A tryptophan on an acidic helix is the most distinctive residue of this site on the target, a redoxin domain-containing protein from Campylobacterota. The site also includes a long loop of mixed acidic and nonpolar residues, and a hydrophobic stretch of strand.

Target sequence: MQVQLNKSTMHLEDIPLDIGYASEQVTLTTEDGQACTIGGQNGKTQIIISTPFIDESFITEIKEISAFIPKEDDQEITVSLVVANNTHQNPKCDDIEFLIDTQGEFGDWYGLRLVGDPLEGELTKSALLITKDGALFYDDYPSNLKDKFNKETLNRKIAAAQVCYTGKGCH

The binder is a 68-residue minibinder that meets this surface with two helices and the loop between them.

Starting sequence: SPYSPEEIDRIAAARVVAYVPRHRPVRARFAAAVGPGEDPYARLSPAEQEARLQRSVRRYIRFTRRRL

The two are predicted to dock like this:
């Protein structure tokens, strides 16, 4: 998959994980060096966001995504921000866990690492929604890194994932 | 790694064999939960669906070996 920033074209190192297929649990690192696992089946709906860089526009986007979660669902839904390395500063967003892919497991398993300049080795901009049983329910990979996530679709998919995985199908 | 190369191969092979039975129910549950209108892969042939599973298996092999 090609990924653009201004006049530069990069590629994903691998093919992203397929919708409806099982995700895998990966070990990431908190800002203070603690191991943290995300992805796979953990009994919660998981929103995982990655980025090659953090600017004010991106911070606004992820705060809006976090605000989609109804207060009554706060304990059933997690939000994580994943960066490839420790050169990124934690934006300190409430209710968003900041995690570093120090061992490269997220980039490897989810196929989201960039190849080419100027962001070689960074994680592409992504928003992932993982169900309580570990399936990838929705993904958004902007092909131009200046493009915003489709937040309206993500919001609808969060609601659908909560309904679909209560032991009832959804229509 | 505390494992010899032969042990790594054996452990990885065993984990790969277990991966497919774990993965298929997840895919089946998703397809049932969202229905064919919301499943982007509902129209894939059995061969195409198997090819996507085998892509996930190859990724799982790489991931597993790196962790050993």
């Amino acid at each position: 998959m090609q990924v653009q920033l201004n006049k530069s074209t990069m590629h994903l190192e691998d093919i992203p994980l397929d919708i409806g297929y099982a995700s895998e649990q990966v070990t990431l690192t908190t800002e203070d060096g603690q191991a943290c696992t995300i992805g796979g089946q953990n009994g919660k709906t998981q929103i995982i966001i990655s980025t090659p860089f953090i600017d004010e526009s991106f911070i606004t986007e992820i705060k809006e995504i976090s605000a989609f979660i109804p207060k009554e669902d706060d304990q059933e839904i997690t939000v994580s921000l994943v960066v490839a390395n420790n050169t990124h500063q934690n934006p300190k967003c409430d209710d968003i866990e900041f995690l570093i892919d120090t061992q490269g497991e997220f980039g490897d398993w989810y196929g989201l690492r960039l190849v080419g300049d100027p962001l070689e080795g960074e994680l592409t901009k992504s928003a992932l929604l993982i169900t309580k049983d570990g399936a990838l329910f929705y993904d958004d990979y902007p092909s131009n890194l200046k493009d915003k996530f489709n937040k309206e679709t993500l919001n609808r998919k969060i609601a659908a994932a909560q309904v679909c995985y209560t032991g009832k199908g959804c229509h | 790694s505390p494992y010899s190369p032969e042990e790594i191969d054996r452990i990885a092979a065993a984990r790969v064999v277990a991966y497919v039975p774990r993965h298929r129910p997840v895919r089946a549950r998703f397809a049932a939960a969202v229905g064919p209108g919301e499943d982007p892969y509902a129209r894939l042939s059995p061969a195409e669906q198997e090819a996507r599973l085998q892509r996930s298996v190859r990724r799982y092999i790489r991931f597993t070996r790196r962790r050993l």

All structures and changes in binding described here are computed, not measured. Each variant is made from, and compared with, the working design, meaning the best one up to that point.

## Variant 1: Y60V

Here Y60V is examined, and predicted binding is enhanced by it. In the binder's second helix, Tyr60 lies against target Glu24 and Trp109, whereas valine only grazes Trp109. Binder Tyr19 gains packing and a backbone hydrogen bond at target Ala22, and binder Ala33 meets target Cys164. Removing the ring may let the first helix settle more closely. Y60V is carried forward.

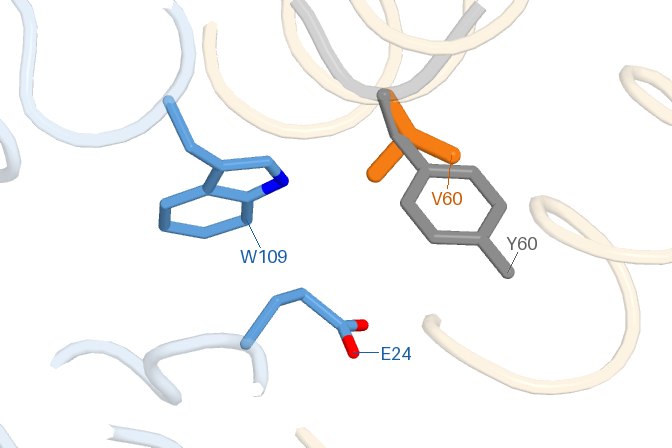
Y60V beside target Glu24 and Trp109, with the old side chain gray, the new one orange and target residues blue. These views use one predicted model apiece and draw its polar contacts as dashes; the text counts only contacts that most of the models share.

## Variant 2: A32V+F63Y

In terms of predicted binding, A32V+F63Y is a step backward. Tyr63 hydrogen-bonds to target Asp14 but gives up the phenylalanine's contact with Glu105. Val32, in the first helix, merely brushes target His171, where alanine has no steady partner. Binder Tyr19 also leaves target Ala22 and Trp109, which may outweigh the new bond, though neither edit can be blamed alone.

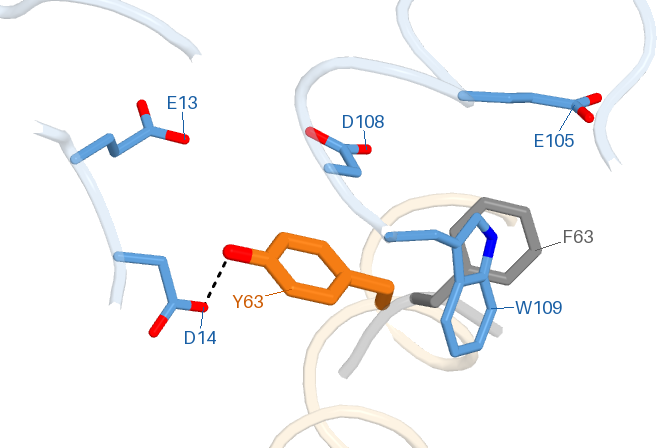
F63Y with target Asp14, Glu105, Asp108 and Trp109.

## Variant 3: R29S+F30Q

If R29S+F30Q is made, binding is expected to be far poorer. In the working design's first helix, Arg29 forms a salt bridge with target Asp133, and Phe30 rests on target Ile19, Gly20 and Phe137. The variant cannot be placed reliably on the target, so its contacts are unknown. Losing a charge pair and a hydrophobic ring together is a plausible cause.

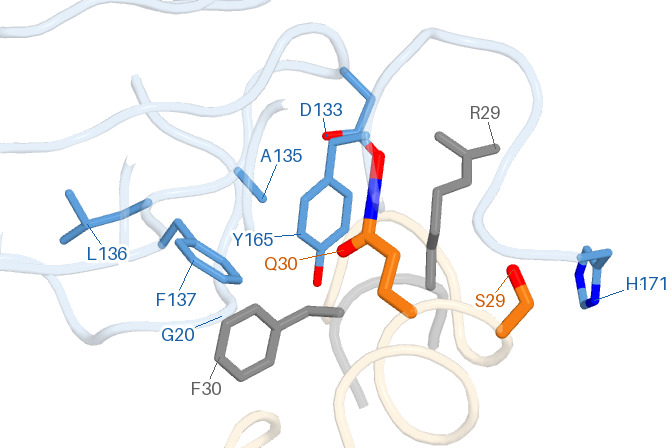
R29S+F30Q with target Gly20, Asp133, Phe137 and Tyr165.

## Variant 4: F63V+R67F

As far as modelled binding goes, F63V+R67F is beneficial. Val63 keeps the larger ring's contacts with target Glu105, Asp108 and Trp109. Near the binder's end, Arg67 bonds to target Asp108 and the Gln103 backbone, but sits close to the like-charged Arg113. Phe67 instead lies across target Gln103, Gly104, Glu105 and Asp108, and binder Arg62 gains a hydrogen bond to the Asp108 backbone. Broader packing and less repulsion may both help, but the edits are not separated. Both are carried forward.

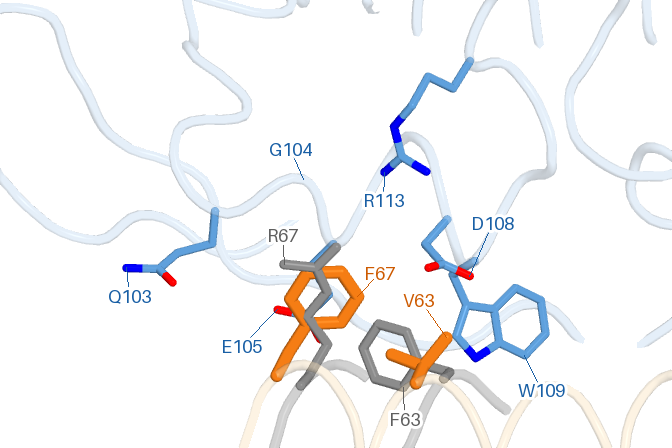
F63V+R67F with target Gln103, Gly104, Glu105, Asp108, Trp109 and Arg113.

## Variant 5: V26G

Here V26G is examined, and it greatly diminishes predicted binding. Val26, in the first helix, fits against target Ala22, Asp133 and Ala135. Glycine scarcely reaches the surface, and binder His23 loses its hold on target Ala22. The edit probably leaves a cavity, and glycine's flexibility may also loosen the helix.

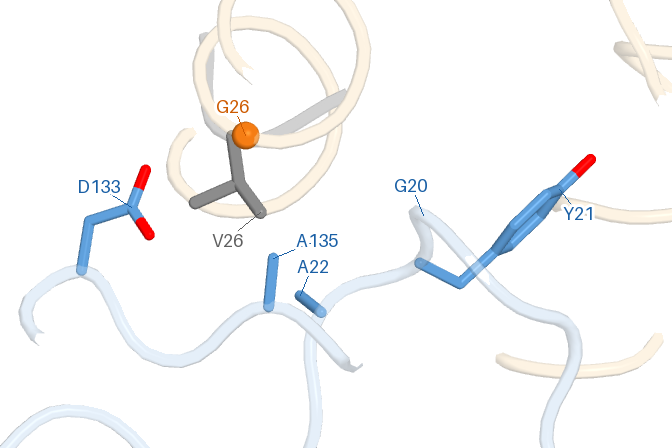
V26G with target Gly20, Ala22, Asp133 and Ala135.

## Variant 6: H23V+V34I

In computed binding, H23V+V34I falls behind the working design. Binder His23 touches target Tyr21 and Ala22 and hydrogen-bonds to the latter's backbone. Valine, whose side chain cannot make that bond, keeps only the Ala22 packing, and binder Tyr19 disengages. Ile34 meets target Phe137 as Val34 does, so position 23 is the likelier cause, though it is not isolated.

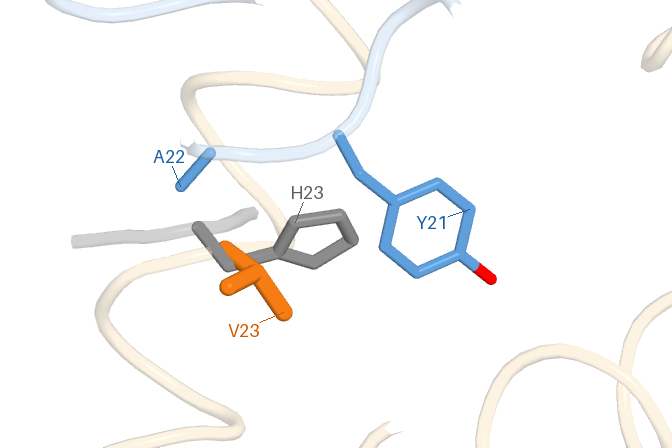
H23V with target Tyr21 and Ala22.

## Variant 7: R52E

With R52E, binding is predicted to be much poorer. Arg52, in the second helix, pairs with target Asp18 and leans on Tyr21. Glutamate hydrogen-bonds to that tyrosine but replaces the salt bridge with probable repulsion. Binder Tyr19 and His23 also lose their bonds to the target's Ala22 backbone, suggesting a disturbance that reaches the other helix.

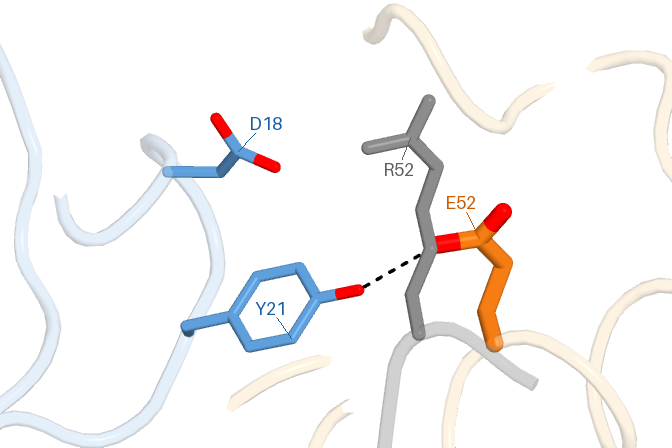
R52E with target Asp18 and Tyr21.

## Variant 8: Q49L+R52H

For predicted binding, Q49L+R52H is strongly detrimental. The backbone of binder Gln49 hydrogen-bonds to target Tyr21, which Leu49 only skims. His52 offers target Asp18 a hydrogen bond, but a shorter, mostly neutral side chain is probably a poor substitute for arginine's salt bridge. Binder Tyr19 loses its contacts too. Either edit could contribute.

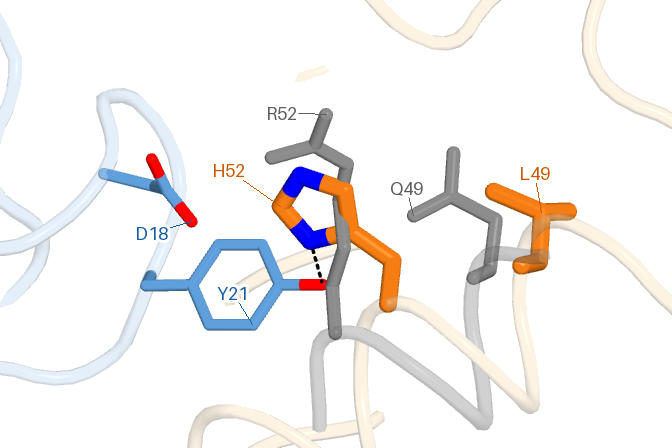
Q49L+R52H with target Asp18 and Tyr21.

## Variant 9: R27K

The next edit is R27K, which diminishes modelled binding. Arg27, in the first helix, lies against target Tyr21. Lysine keeps both the charge and that contact and adds target Gly20, while binder Ala33 gains target Tyr165. These contacts do not explain the decline.

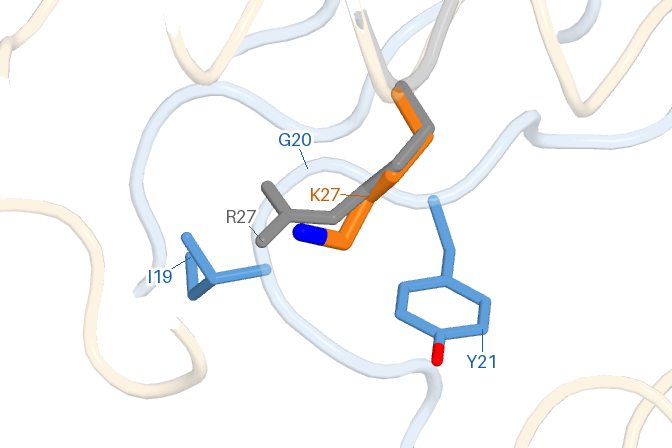
R27K with target Ile19, Gly20 and Tyr21.

## Variant 10: F30Y

In terms of predicted binding, F30Y is neither a clear gain nor a clear loss. Tyrosine covers target Ile19, Gly20 and Phe137 as phenylalanine does, and binder Tyr19 adds a contact with target Glu24. The ring appears to be what counts, with the hydroxyl simply tolerated. The working design keeps Phe30.

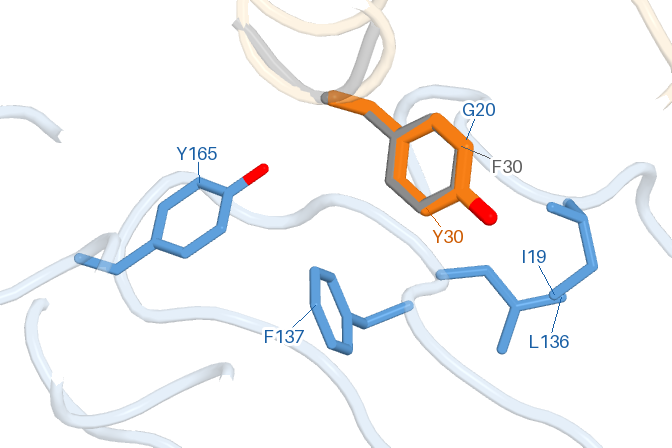
F30Y with target Ile19, Gly20 and Phe137.

## Variant 11: V63L

If V63L is made, binding is expected to be poorer. Leucine stays on target Asp108 and Trp109 but loses Glu105. Binder Ser56 gains target Tyr21, while binder Tyr19 leaves target Ala22 and Trp109. Tyrosine at position 63 comes with the same losses in variant 2. Since phenylalanine and valine both reach Glu105, shape may matter more here than size.

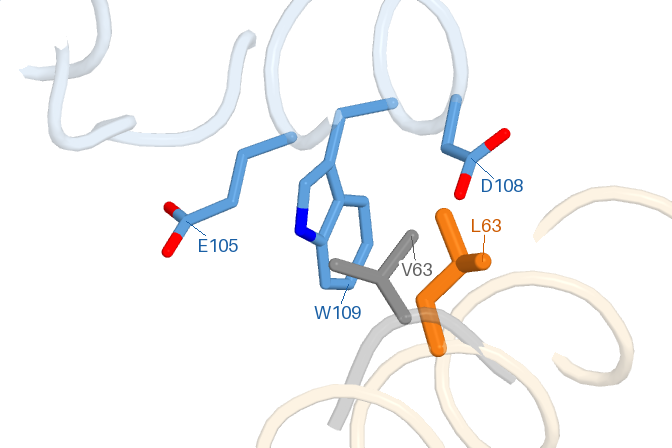
V63L with target Glu105, Asp108 and Trp109.

## Variant 12: F30T

As far as computed binding goes, F30T is severely detrimental. Threonine retains target Gly20 but no longer reaches Ile19 or Phe137, and binder Tyr19 and His23 lose contacts with target Ala22. A small polar side chain seems unable to span this hydrophobic patch. That reading fits the tolerance of tyrosine and the poor result of the pair containing glutamine.

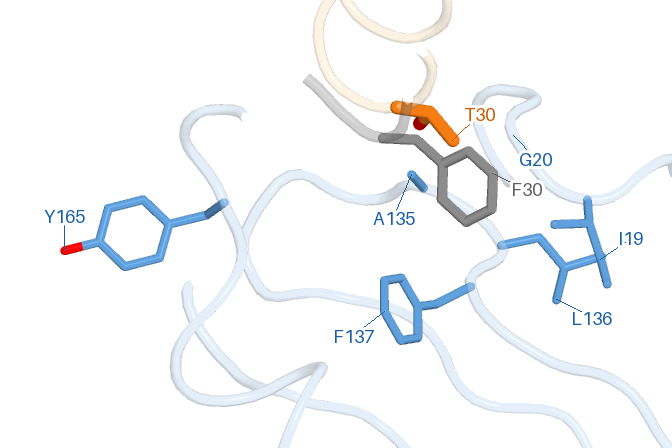
F30T with target Ile19, Gly20 and Phe137.

## Variant 13: Y41L

Here Y41L is examined, and predicted binding is essentially unaffected. Tyr41, in the binder's loop, hydrogen-bonds to target Asp18 and lies against Asp18, Ile19 and Tyr21. Leucine drops the bond and the Ile19 contact, so the remaining packing apparently suffices. Tyr41 stays in the working design.

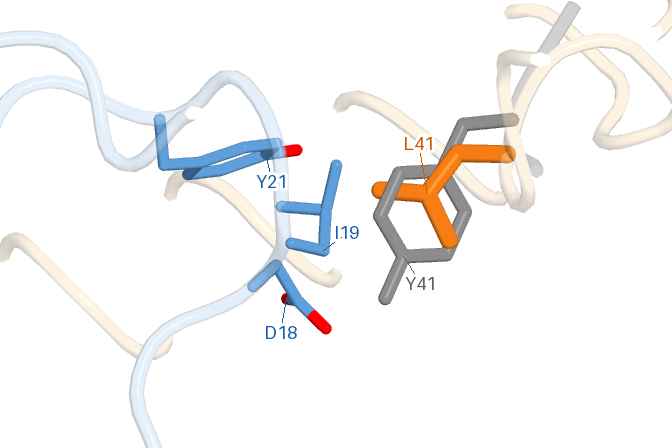
Y41L with target Asp18, Ile19 and Tyr21.

## Variant 14: A32N+S56M

In modelled binding, A32N+S56M is a step backward. Asn32 makes only glancing contact with target His171. In the second helix, Met56 presses on target Leu17 and Tyr21, which serine hardly reaches, but binder His23, Arg27 and Val63 lose packing on target Ala22, Tyr21 and Glu105, respectively. The added bulk may displace existing contacts, although neither edit is tested alone.

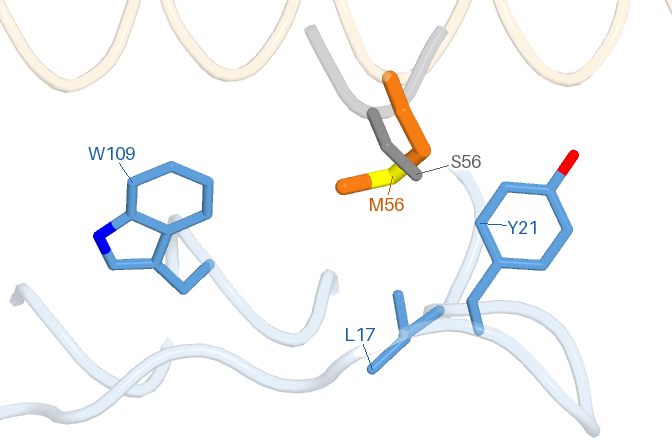
S56M with target Leu17, Tyr21 and Trp109.

## Variant 15: R29S

With R29S, binding is expected to be far poorer. Binder Arg29 pairs with target Asp133 and rests on Tyr165, while the short, uncharged serine has little contact with either. A new contact between binder Ala33 and that tyrosine evidently does not compensate. This edit alone could account for a large loss in variant 3, leaving the share of F30Q uncertain.

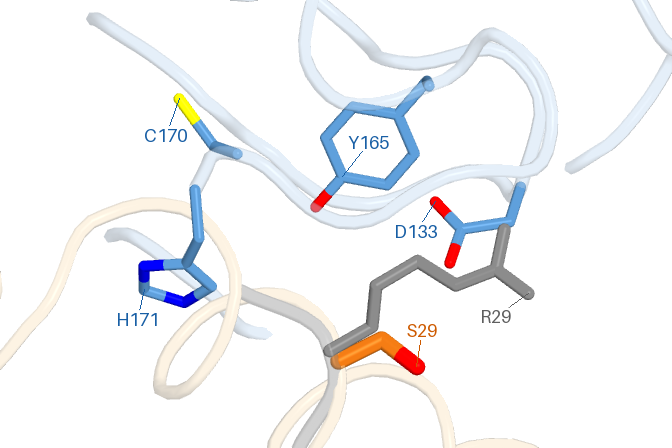
R29S with target Asp133 and Tyr165.

## Variant 16: R52Q+F67M

For predicted binding, R52Q+F67M is detrimental. Gln52 stays against target Tyr21 but has no charge to pair with Asp18. Met67 keeps only target Glu105 from the patch that phenylalanine covers. Binder Tyr19 disengages, although binder Ala32 and Ala33 gain contacts with target His171 and Tyr165. Both edits remove interactions, so either may be responsible.

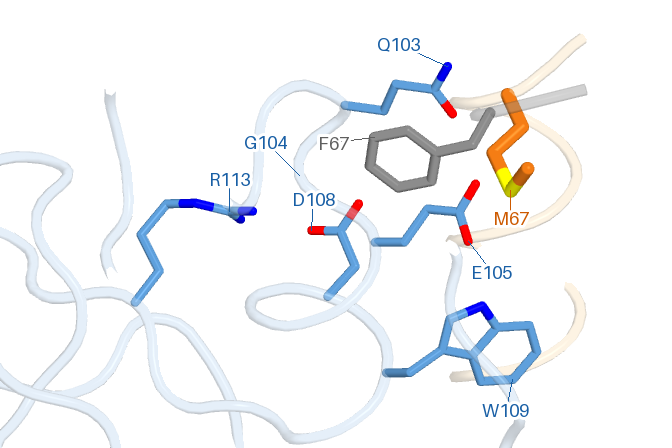
F67M with target Gln103, Gly104, Glu105 and Asp108.

## Variant 17: Q49I

Here the edit is Q49I, and computed binding is diminished. The hydrogen bond from binder Gln49 to target Tyr21 disappears, and isoleucine finds no steady partner. Binder Tyr41 now bonds to Tyr21, while binder Tyr19 loses its contacts. Because the original bond uses the binder's backbone, the effect is probably indirect, perhaps a shift of the second helix.

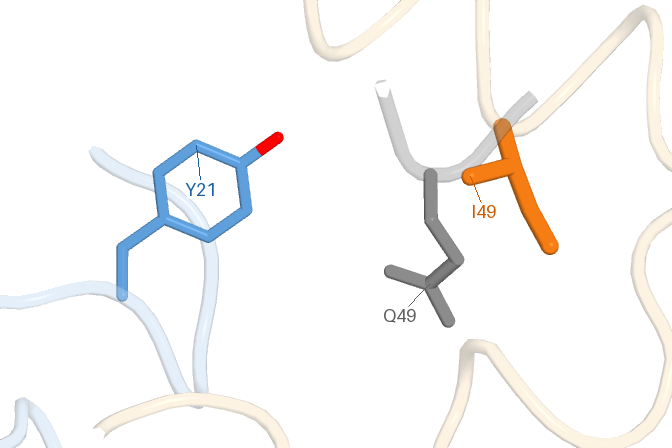
Q49I with target Tyr21.

## Variant 18: E38Y+R62A

In terms of predicted binding, E38Y+R62A is a large step backward. In the binder's loop, Tyr38 trades glutamate's salt bridge with target Lys157 for packing on that lysine and a hydrogen bond to the Phe137 backbone. Ala62 gives up arginine's salt bridge with target Asp14 and its bond to the Asp108 backbone. Binder Tyr19 also comes away. The lost charge pairs are a likely cause, though their shares cannot be separated.

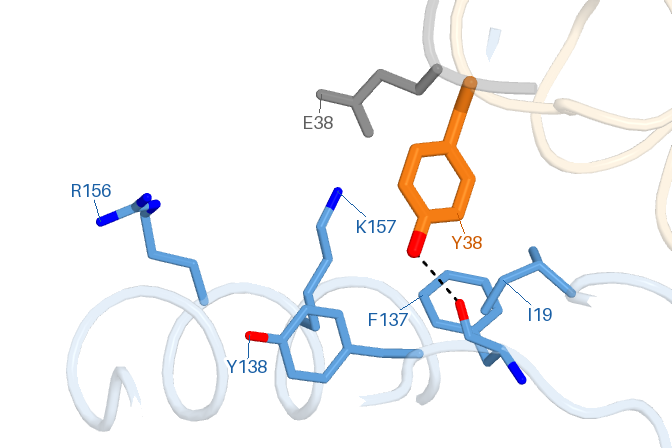
E38Y with target Phe137 and Lys157.

## What the predictions favor

The best design overall is variant 4, carrying Y60V+F63V+R67F. It is predicted to bind far better than the start, and its interface is modelled with confidence.

Final sequence: SPYSPEEIDRIAAARVVAYVPRHRPVRARFAAAVGPGEDPYARLSPAEQEARLQRSVRRVIRVTRRFL

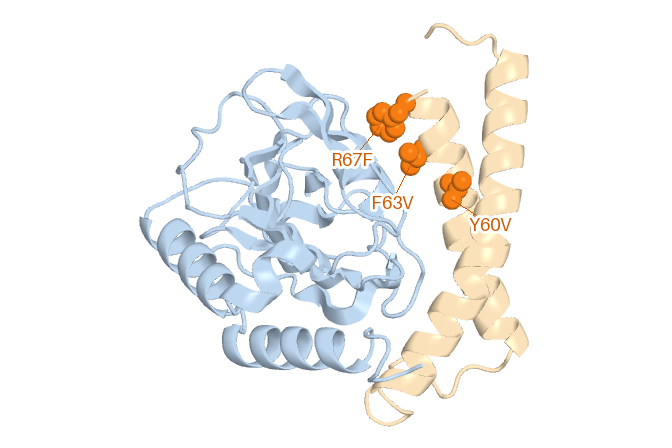
The final complex, with the target pale blue, the binder pale orange and the side chains changed by Y60V+F63V+R67F as orange spheres.

On the binder's first helix, the predictions favor an aromatic ring at position 30, either phenylalanine or tyrosine, spanning target Ile19 and Phe137. They also favor valine at 26 against target Ala22 and Ala135, arginine over lysine at 27 and, less certainly, histidine at 23 to bond with the target backbone.

Complementary charges surround this packing. Single edits support binder Arg29 opposite target Asp133 and binder Arg52 opposite target Asp18. Binder Glu38 and Arg62, facing target Lys157 and Asp14, are supported only as a pair. Binder Arg22, Arg55, Arg59 and Arg66 also form salt bridges but are untested.

Near target Trp109, the favored second helix has compact valines at 60 and 63, followed by phenylalanine at 67, with the gain from the last two seen only together. Earlier in that helix, glutamine is preferred to isoleucine at 49, while loop position 41 accepts tyrosine or leucine.

The predictions argue against shrinking binder positions 26 and 30, removing or reversing the tested charges, and placing leucine at 63. New contacts often fail to repay those lost elsewhere, and many variants with poorer predicted binding draw binder Tyr19 or His23 away from target Ala22.